# Fitting a nanobody to a lipase helper protein

Consider one arginine. It sat in a helix near the C-terminus of our target, the lipase helper protein of Limnohabitans sp. 2KL-1, in a mostly helical site that mixed charged and hydrophobic side chains.

The target, possibly one domain of the protein: MSALQANLPAQVKAELDAPRQVLLLQHKVEQLREQGASDDEIYRLRAQTVNPEAAARLAELDREEAAWKNRIAQYQVARQQILQSGDSAAQQQAALQQLQMRQFSAQERPRLTAYEGP

The starting nanobody: EVQLQASGGGLVQPGGSLRLSCAASGIILLFFALSWYRQAPGKQREVVATIDRDGSTYYQDSVEGRFTISRDMAKNTVYLQMNSLKPEDTAVYFCNASRSPSGSDDYWGQGTQVTVSS

A model of the two together, with the target as the first chain:
């Protein structure tokens, strides 16, 4: 059973210990990044601490998170431009809906409300 | 077997507080984007709060400043602290763990009812 996928729901002790061990690894990763560590250094730490398959999956998740943050940042800029346009509220709402449909899938769009701060 | 167990809902007066909990087994929540969604009668399910793998938090505009998402990874649990509750917050609340922040390959908890009676 891999440390990341099959944290053993029937094994209560392992379940409790595994989240703490993973939390410590993530804390160390964050410290290394603050110190300027490269992606390769982060990969090696994860591969040595858990295994190479887990390290590869974590690297992919890091890339997906960065890509999502970039898409959200672009959305927020475009949204602000619409809200500052001087158009009527109805025109602005229509433009926002068009923006969301162009840039995000139906599965992704419900998540956008978390990124629409005042 | 992956299970997300949401609890902590109930009936509360306007201005009151509730704390929702979602405990996981079978997965390590630290490797997931975690969200609380809600669905009011006759409305679509919408995200209320999200906490990413790096700990960054995001909130729907209508709840920012009143709700706080947090996690306790030693207990493999995500929380939603809901303060200053309003009748508009009445909904079934669901926790969600997604392999990516965009919402792919996700797991859902059972809903917990929150009712704010005026």
């Amino acid at each position: 059973m891999s440390a990341l996928q099959a944290n053993l729901p029937a094994q209560v002790k392992a379940e409790l210990d595994a989240p703490r061990q993973v939390l410590l690894l993530q804390h160390k990763v964050e410290q290394l990044r603050e110190q300027g560590a490269s992606d390769d250094e982060i990969y090696r730490l994860r591969a040595q601490t858990v295994n190479p398959e887990a390290a590869a999956r974590l690297a992919e998740l890091d890339r997906e998170e960065a890509a999502w943050k970039n898409r959200i940042a672009q959305y927020q800029v475009a949204r602000q431009q619409i809200l500052q346009s001087g158009d009527s509220a109805a025109q602005q709402q229509a433009a926002l809906q068009q923006l969301q449909m162009r840039q995000f899938s139906a599965q992704e769009r419900p998540r956008l409300t978390a990124y629409e701060g005042p | 077997e992956v299970q997300l167990q949401a609890s902590g809902g109930g009936l509360v007066q306007p201005g009151g507080s509730l704390r929702l909990s979602c405990a996981a087994s079978g997965i390590i929540l630290l490797f997931f984007a975690l969200s609380w969604y809600r669905q009011a009668p006759g409305k679509q399910r919408e995200v209320v709060a999200t906490i990413d793998r790096d700990g960054s938090t995001y909130y729907q505009d209508s709840v920012e400043g009143r709700f706080t998402i947090s996690r306790d990874m030693a207990k493999n649990t995500v929380y939603l602290q809901m303060n200053s509750l309003k009748p508009e917050d009445t909904a079934v609340y669901f926790c969600n763990a997604s392999r990516s922040p965009s919402g792919s390959d996700d797991y859902w908890g059972q809903g917990t009812q929150v009712t704010v009676s005026s």

That arginine was Arg111, with both chains numbered sequentially rather than by an antibody scheme. Every structure and outcome here was computed, and none was confirmed by experiment. Each mutant was built on the best design so far, the current lead, and compared with it.

## 1. Positions 53 and 58

We began with proline in place of Arg53 and glutamate in place of Tyr58, both in CDR2. The arginine had formed salt bridges with target Asp62 and Glu65, and the tyrosine had rested on target Ala114 and Tyr115.

Predicted affinity decreased sharply, and the mutant had no reliable pose. Losing either set of contacts could have been responsible.

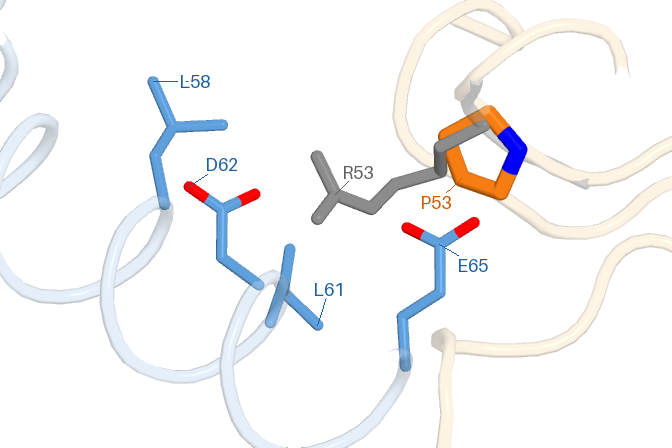
Proline in place of Arg53, laid onto the earlier pose near target Asp62 and Glu65, with the old side chain gray, the new orange and target residues blue. Each close-up shows one of several predicted models, with close polar atoms joined by dashes; a bond that most other predictions lack is treated as absent in the text.

## 2. Positions 26 and 96

Next came serine in place of both Gly26 in CDR1 and Asn96 in CDR3. The glycine had no steady partner, while the asparagine had hydrogen-bonded to target Arg111.

Predicted affinity hardly moved. Ser26 settled against target Pro19 and Val22, but Ser96 lost the hydrogen bond, so gain and loss may have cancelled.

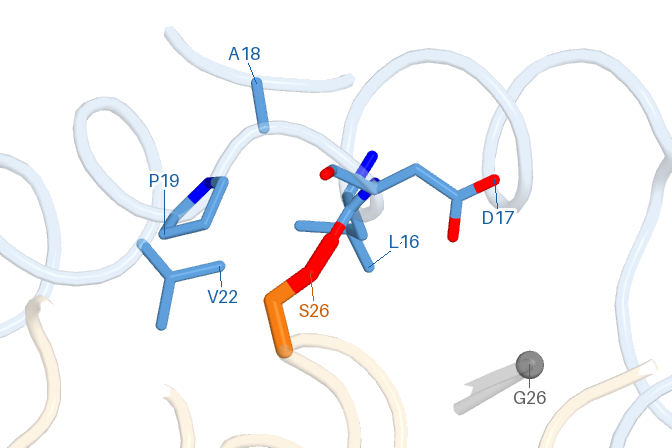
Serine in place of Gly26 near target Pro19 and Val22, with the old binder laid onto the new pose.

## 3. Positions 28 and 34

Within CDR1, this mutant had leucine in place of Ile28, which had touched target Val22, and valine in place of Leu34, which had no lasting contact.

There was little change in predicted affinity. Leu28 still met Val22 and Val34 found no partner, so these hydrophobic swaps seemed equivalent.

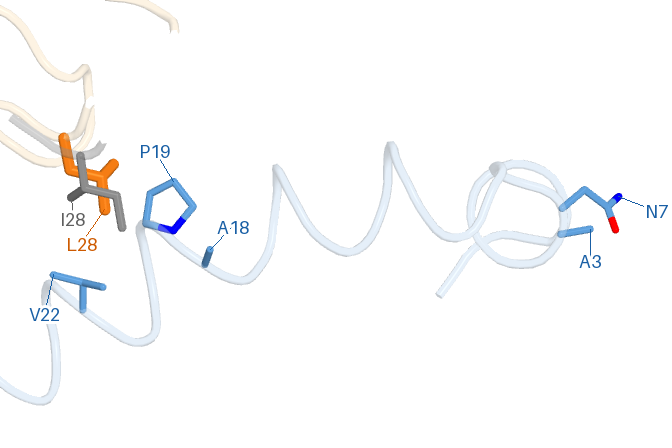
Leucine in place of Ile28 near target Pro19 and Val22.

## 4. Positions 26 and 35

Here CDR1 took proline in place of the unengaged Gly26 and glycine in place of Ser35, a hydrogen-bond partner of target Arg111.

Predicted affinity stayed level. Neither new residue held the target, but binder Asp106 paired with Arg111 and binder Asp52 with target Lys69, perhaps compensating.

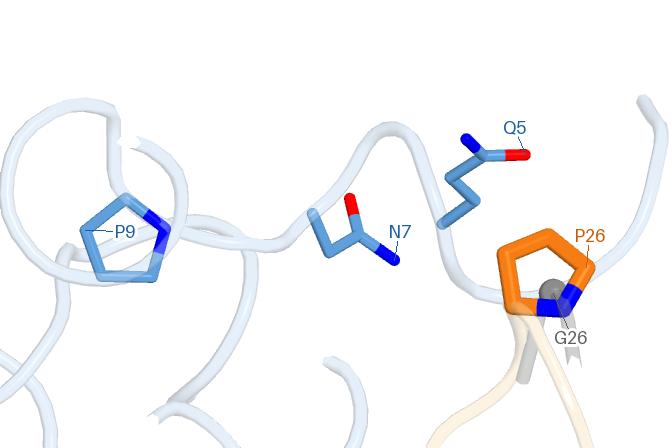
Proline in place of Gly26 near target Gln5, Asn7 and Pro9.

## 5. Positions 35 and 54

This mutant carried isoleucine in place of Ser35, beside target Arg111, and glutamate in place of Asp54 in CDR2. The aspartate had paired with target Lys69 while lying near the like-charged Glu65.

The result was about the same predicted affinity, and the starting design remained the current lead. Ile35 leaned on Arg111. Glu54 bridged to target Arg33 and Lys69 but stayed near Glu65, where repulsion may have persisted.

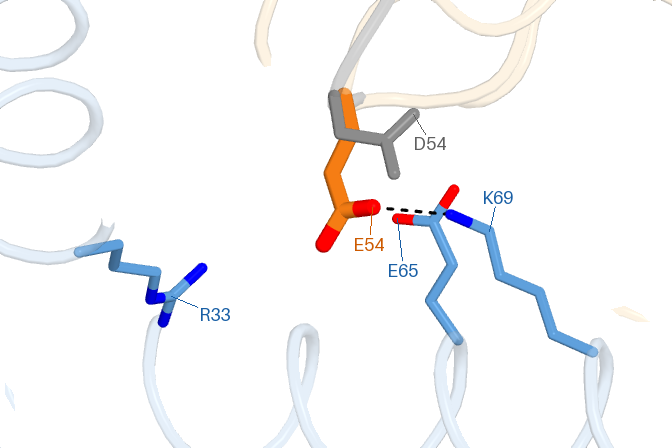
Glutamate in place of Asp54 near target Arg33, Glu65 and Lys69.

## 6. Positions 31, 33, 99 and 104

CDR1 received isoleucine in place of both Phe31 and Ala33, and CDR3 received glutamine in place of Arg99 and arginine in place of Ser104. Only Phe31 had made firm contact, with target Val22 and Leu58. Arg99 had grazed target Arg57, Leu61 and Glu64.

Predicted affinity increased, and all four mutations were carried forward. Gln99 lay against Leu61 and Arg104 formed a salt bridge with target Glu64, while the isoleucines only brushed the surface. Moving positive charge away from Arg57 may have helped, though no mutation was isolated.

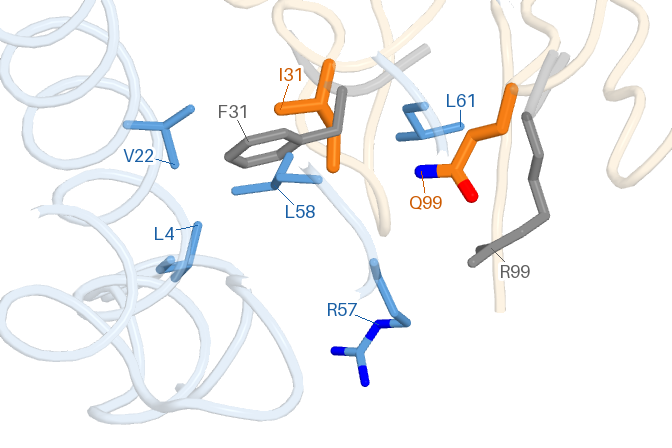
Isoleucine in place of Phe31 and glutamine in place of Arg99, near target Val22, Arg57, Leu58 and Leu61.

## 7. Positions 58 and 101

Now we had glutamate in place of Tyr58, the partner of target Ala114 and Tyr115, and phenylalanine in place of Pro101 in CDR3. The proline had rested on target Trp68, its backbone hydrogen-bonded to Arg111.

The pair decreased predicted affinity. Both positions kept their partners, and Phe101 added packing on target Glu65 and Arg111. However, binder Ser98 and Asp106 let go of Arg111, possibly crowded by the ring.

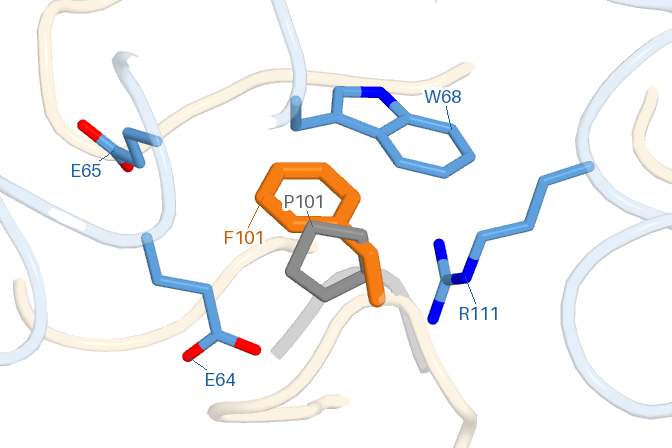
Phenylalanine in place of Pro101 near target Glu65, Trp68 and Arg111.

## 8. Positions 54 and 59

CDR2 took serine in place of Asp54 and proline in place of Tyr59. The aspartate had paired with target Lys69, and the tyrosine's backbone had hydrogen-bonded to that of target Ala114.

An increase in predicted affinity made this the current lead. Both new residues made only glancing contact, and binder Asp52 took over Lys69. Removing an acid near target Glu65 may have helped, but the contacts did not clearly explain the gain.

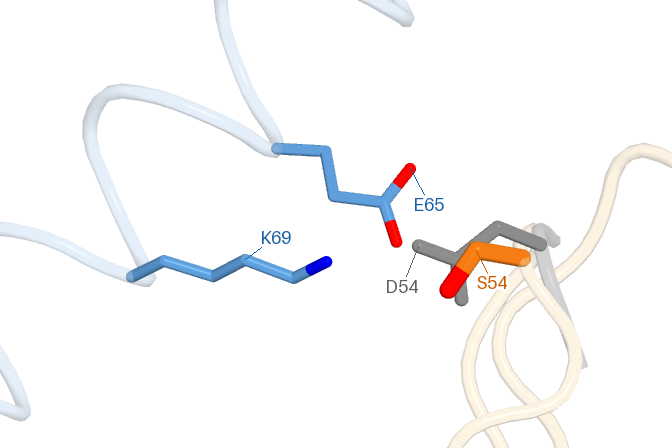
Serine in place of Asp54 near target Glu65 and Lys69.

## 9. Positions 30 and 58

This mutant combined isoleucine in place of Leu30, which had nestled against target Val22, Leu23 and Gln26, with methionine in place of Tyr58, which had covered target Ala114 and Tyr115.

Predicted affinity decreased steeply, and no dependable pose emerged. Both positions stayed hydrophobic, so shape probably mattered at one or both.

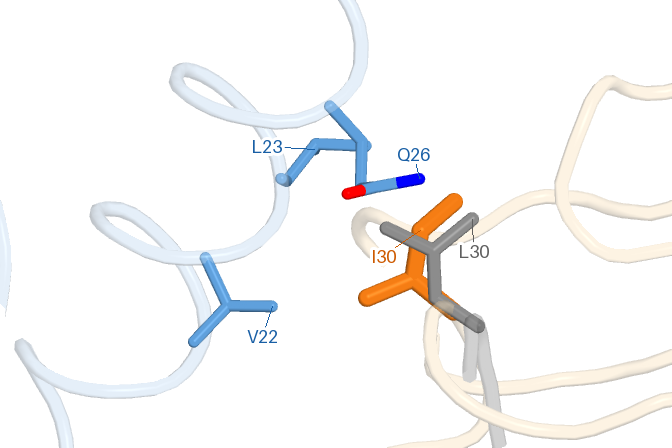
Isoleucine in place of Leu30 near target Val22, Leu23 and Gln26.

## 10. Positions 96 and 99

In CDR3 we had aspartate in place of Asn96, by then only skimming target Arg111, and lysine in place of Gln99, which had hydrogen-bonded to target Arg57 and touched Leu61.

A large decrease in predicted affinity followed. Asp96 formed a salt bridge with Arg111, but framework Val47 lost its packing on target Thr113 and Ala114. Lys99 gave up the bond to Arg57, which plausibly repelled it.

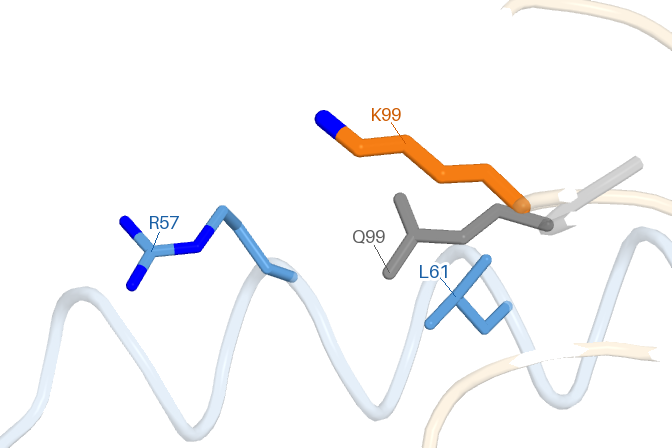
Lysine in place of Gln99 near target Arg57 and Leu61.

## 11. Positions 53 and 98

Then came leucine in place of Arg53, the partner of target Asp62 and Glu65, and tyrosine in place of Ser98, which had hydrogen-bonded to target Arg111 from CDR3.

Predicted affinity decreased greatly. Leu53 touched Glu65 but could form no salt bridge, and Tyr98 traded a hydrogen bond for packing. Together with the first mutant, this suggested that the acidic patch needed a positive partner, although neither mutant altered Arg53 alone.

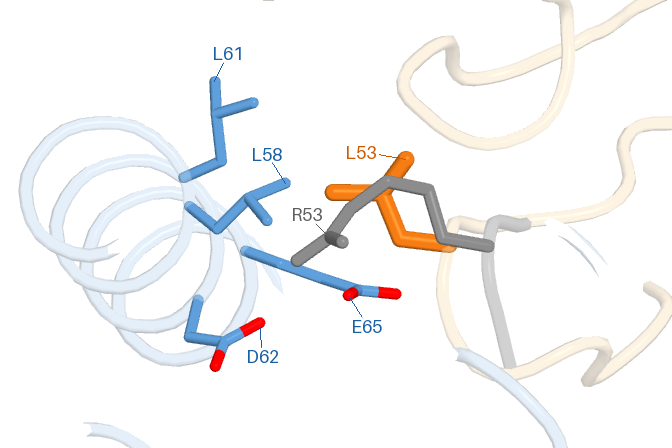
Leucine in place of Arg53 near target Leu61, Asp62 and Glu65.

## 12. Position 50

This mutant had serine in place of Thr50, a CDR2 residue in light contact with target Ala114 and Tyr115.

Removing that methyl group decreased predicted affinity. Ser50 made no steady contact, and farther off, binder Ile28 left target Val22 and Leu30 left target Gln26. The threonine may have helped seat the whole nanobody.

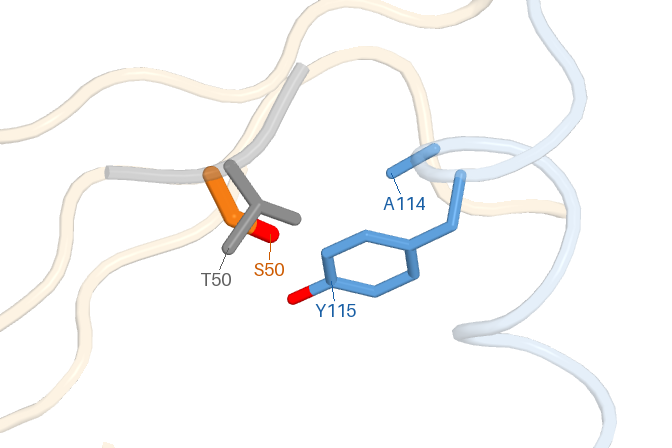
Serine in place of Thr50 near target Ala114 and Tyr115.

## 13. Position 101

Phenylalanine in place of Pro101 returned, now alone, at the spot facing target Trp68 and Arg111.

Predicted affinity decreased. Phe101 kept the proline's contacts and added packing on Arg111, so lost contacts were no explanation. Proline's rigidity may have held CDR3 in a suitable shape.

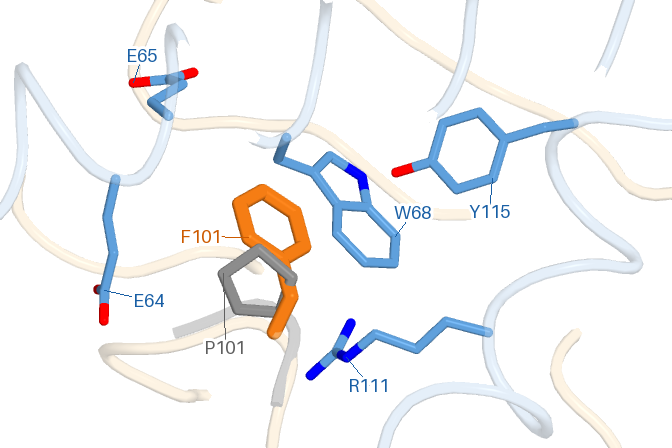
Phenylalanine in place of Pro101 near target Trp68, Arg111 and Tyr115.

## 14. Position 30

Here we had valine in place of Leu30, which had spanned target Val22, Leu23 and Gln26.

The outcome was a decrease in predicted affinity. Val30 reached only Gln26. Valine and the earlier isoleucine both branch close to the backbone, which may have suited this patch less well than leucine's shape.

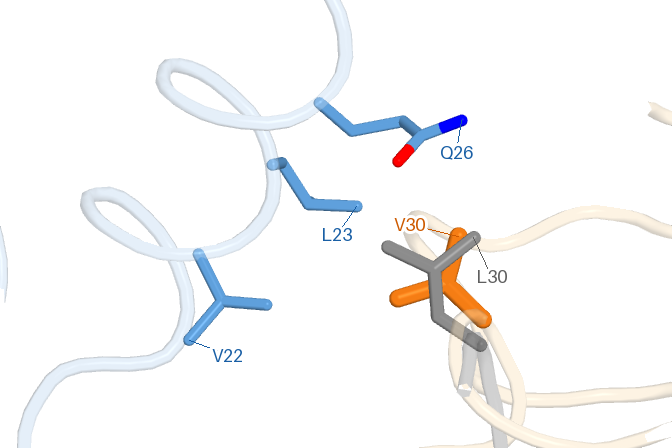
Valine in place of Leu30 near target Val22, Leu23 and Gln26.

## 15. Positions 96 and 101

This mutant joined aspartate in place of Asn96, at the edge of target Arg111, with phenylalanine in place of Pro101, which had lain on target Trp68.

Predicted affinity decreased markedly, more than with Phe101 alone, implicating the aspartate. As in mutant 10, Asp96 paired with Arg111 while binder Ser98 lost its hydrogen bond and Val47 its packing on target Thr113 and Ala114. The salt bridge may have pulled this region out of alignment.

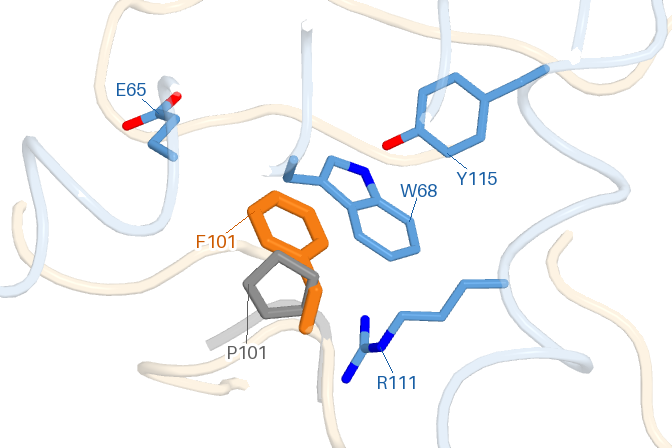
Phenylalanine in place of Pro101 near target Glu65, Trp68 and Arg111.

## 16. Position 56

In CDR2 we had aspartate in place of Ser56, which had no steady hold on the target.

Predicted affinity increased, and the mutation was kept. Asp56 joined binder Asp52 in pairing with target Lys69, and binder Ser54 hydrogen-bonded to target Glu65. Position 56 probably let an acid reach the lysine without crowding Glu65.

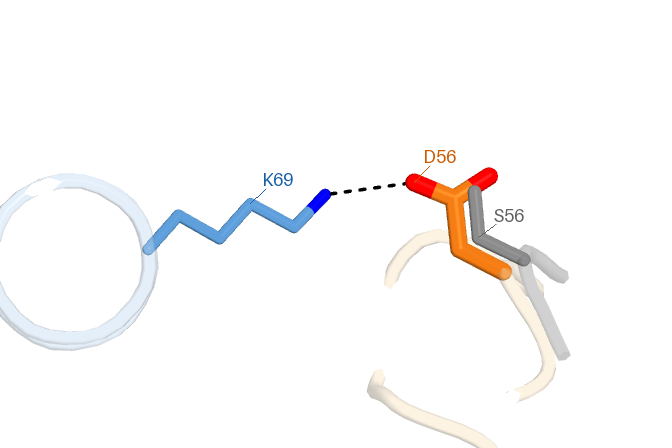
Aspartate in place of Ser56 near target Lys69.

## The resulting design

The best design overall was mutant 16: EVQLQASGGGLVQPGGSLRLSCAASGIILLIFILSWYRQAPGKQREVVATIDRSGDTYPQDSVEGRFTISRDMAKNTVYLQMNSLKPEDTAVYFCNASQSPSGRDDYWGQGTQVTVSS

It carried Ile31, Ile33, Ser54, Asp56, Pro59, Gln99 and Arg104. Its modelled interface was confident, and its predicted affinity had increased greatly over the start.

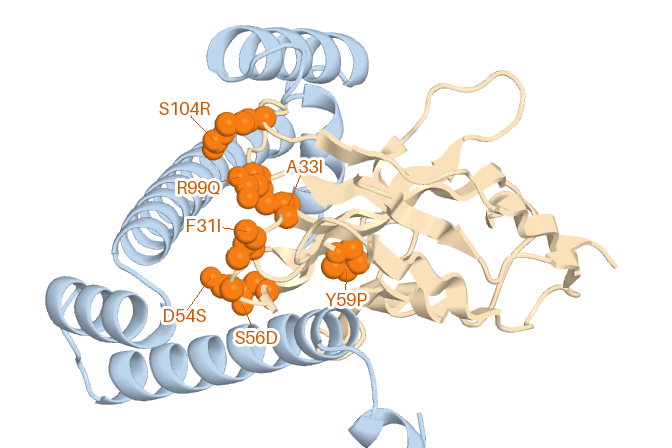
The whole final complex, target pale blue and binder pale orange, with side chains that differ from the start as orange spheres.

## What this target wanted

The predictions favored matched charges: binder Arg53 against target Asp62 and Glu65, and binder Asp52 and Asp56 around target Lys69. From mutations made in groups, they more tentatively favored neutral polar Ser54 and Gln99, and Arg104 facing target Glu64.

For packing, they favored Leu30 against target Val22 and Gln26, a compact Pro101 on target Trp68, and Thr50 near target Ala114 and Tyr115. Binder Tyr58 and Val47 also lay on that stretch, though neither was tested alone.

They argued against valine at binder position 30, phenylalanine at 101 and, less directly, an uncharged residue at 53. As for the arginine we began with, the predictions favored meeting target Arg111 with neutral hydrogen bonds from Asn96 and the Pro101 backbone, and avoiding aspartate at 96 despite its salt bridge.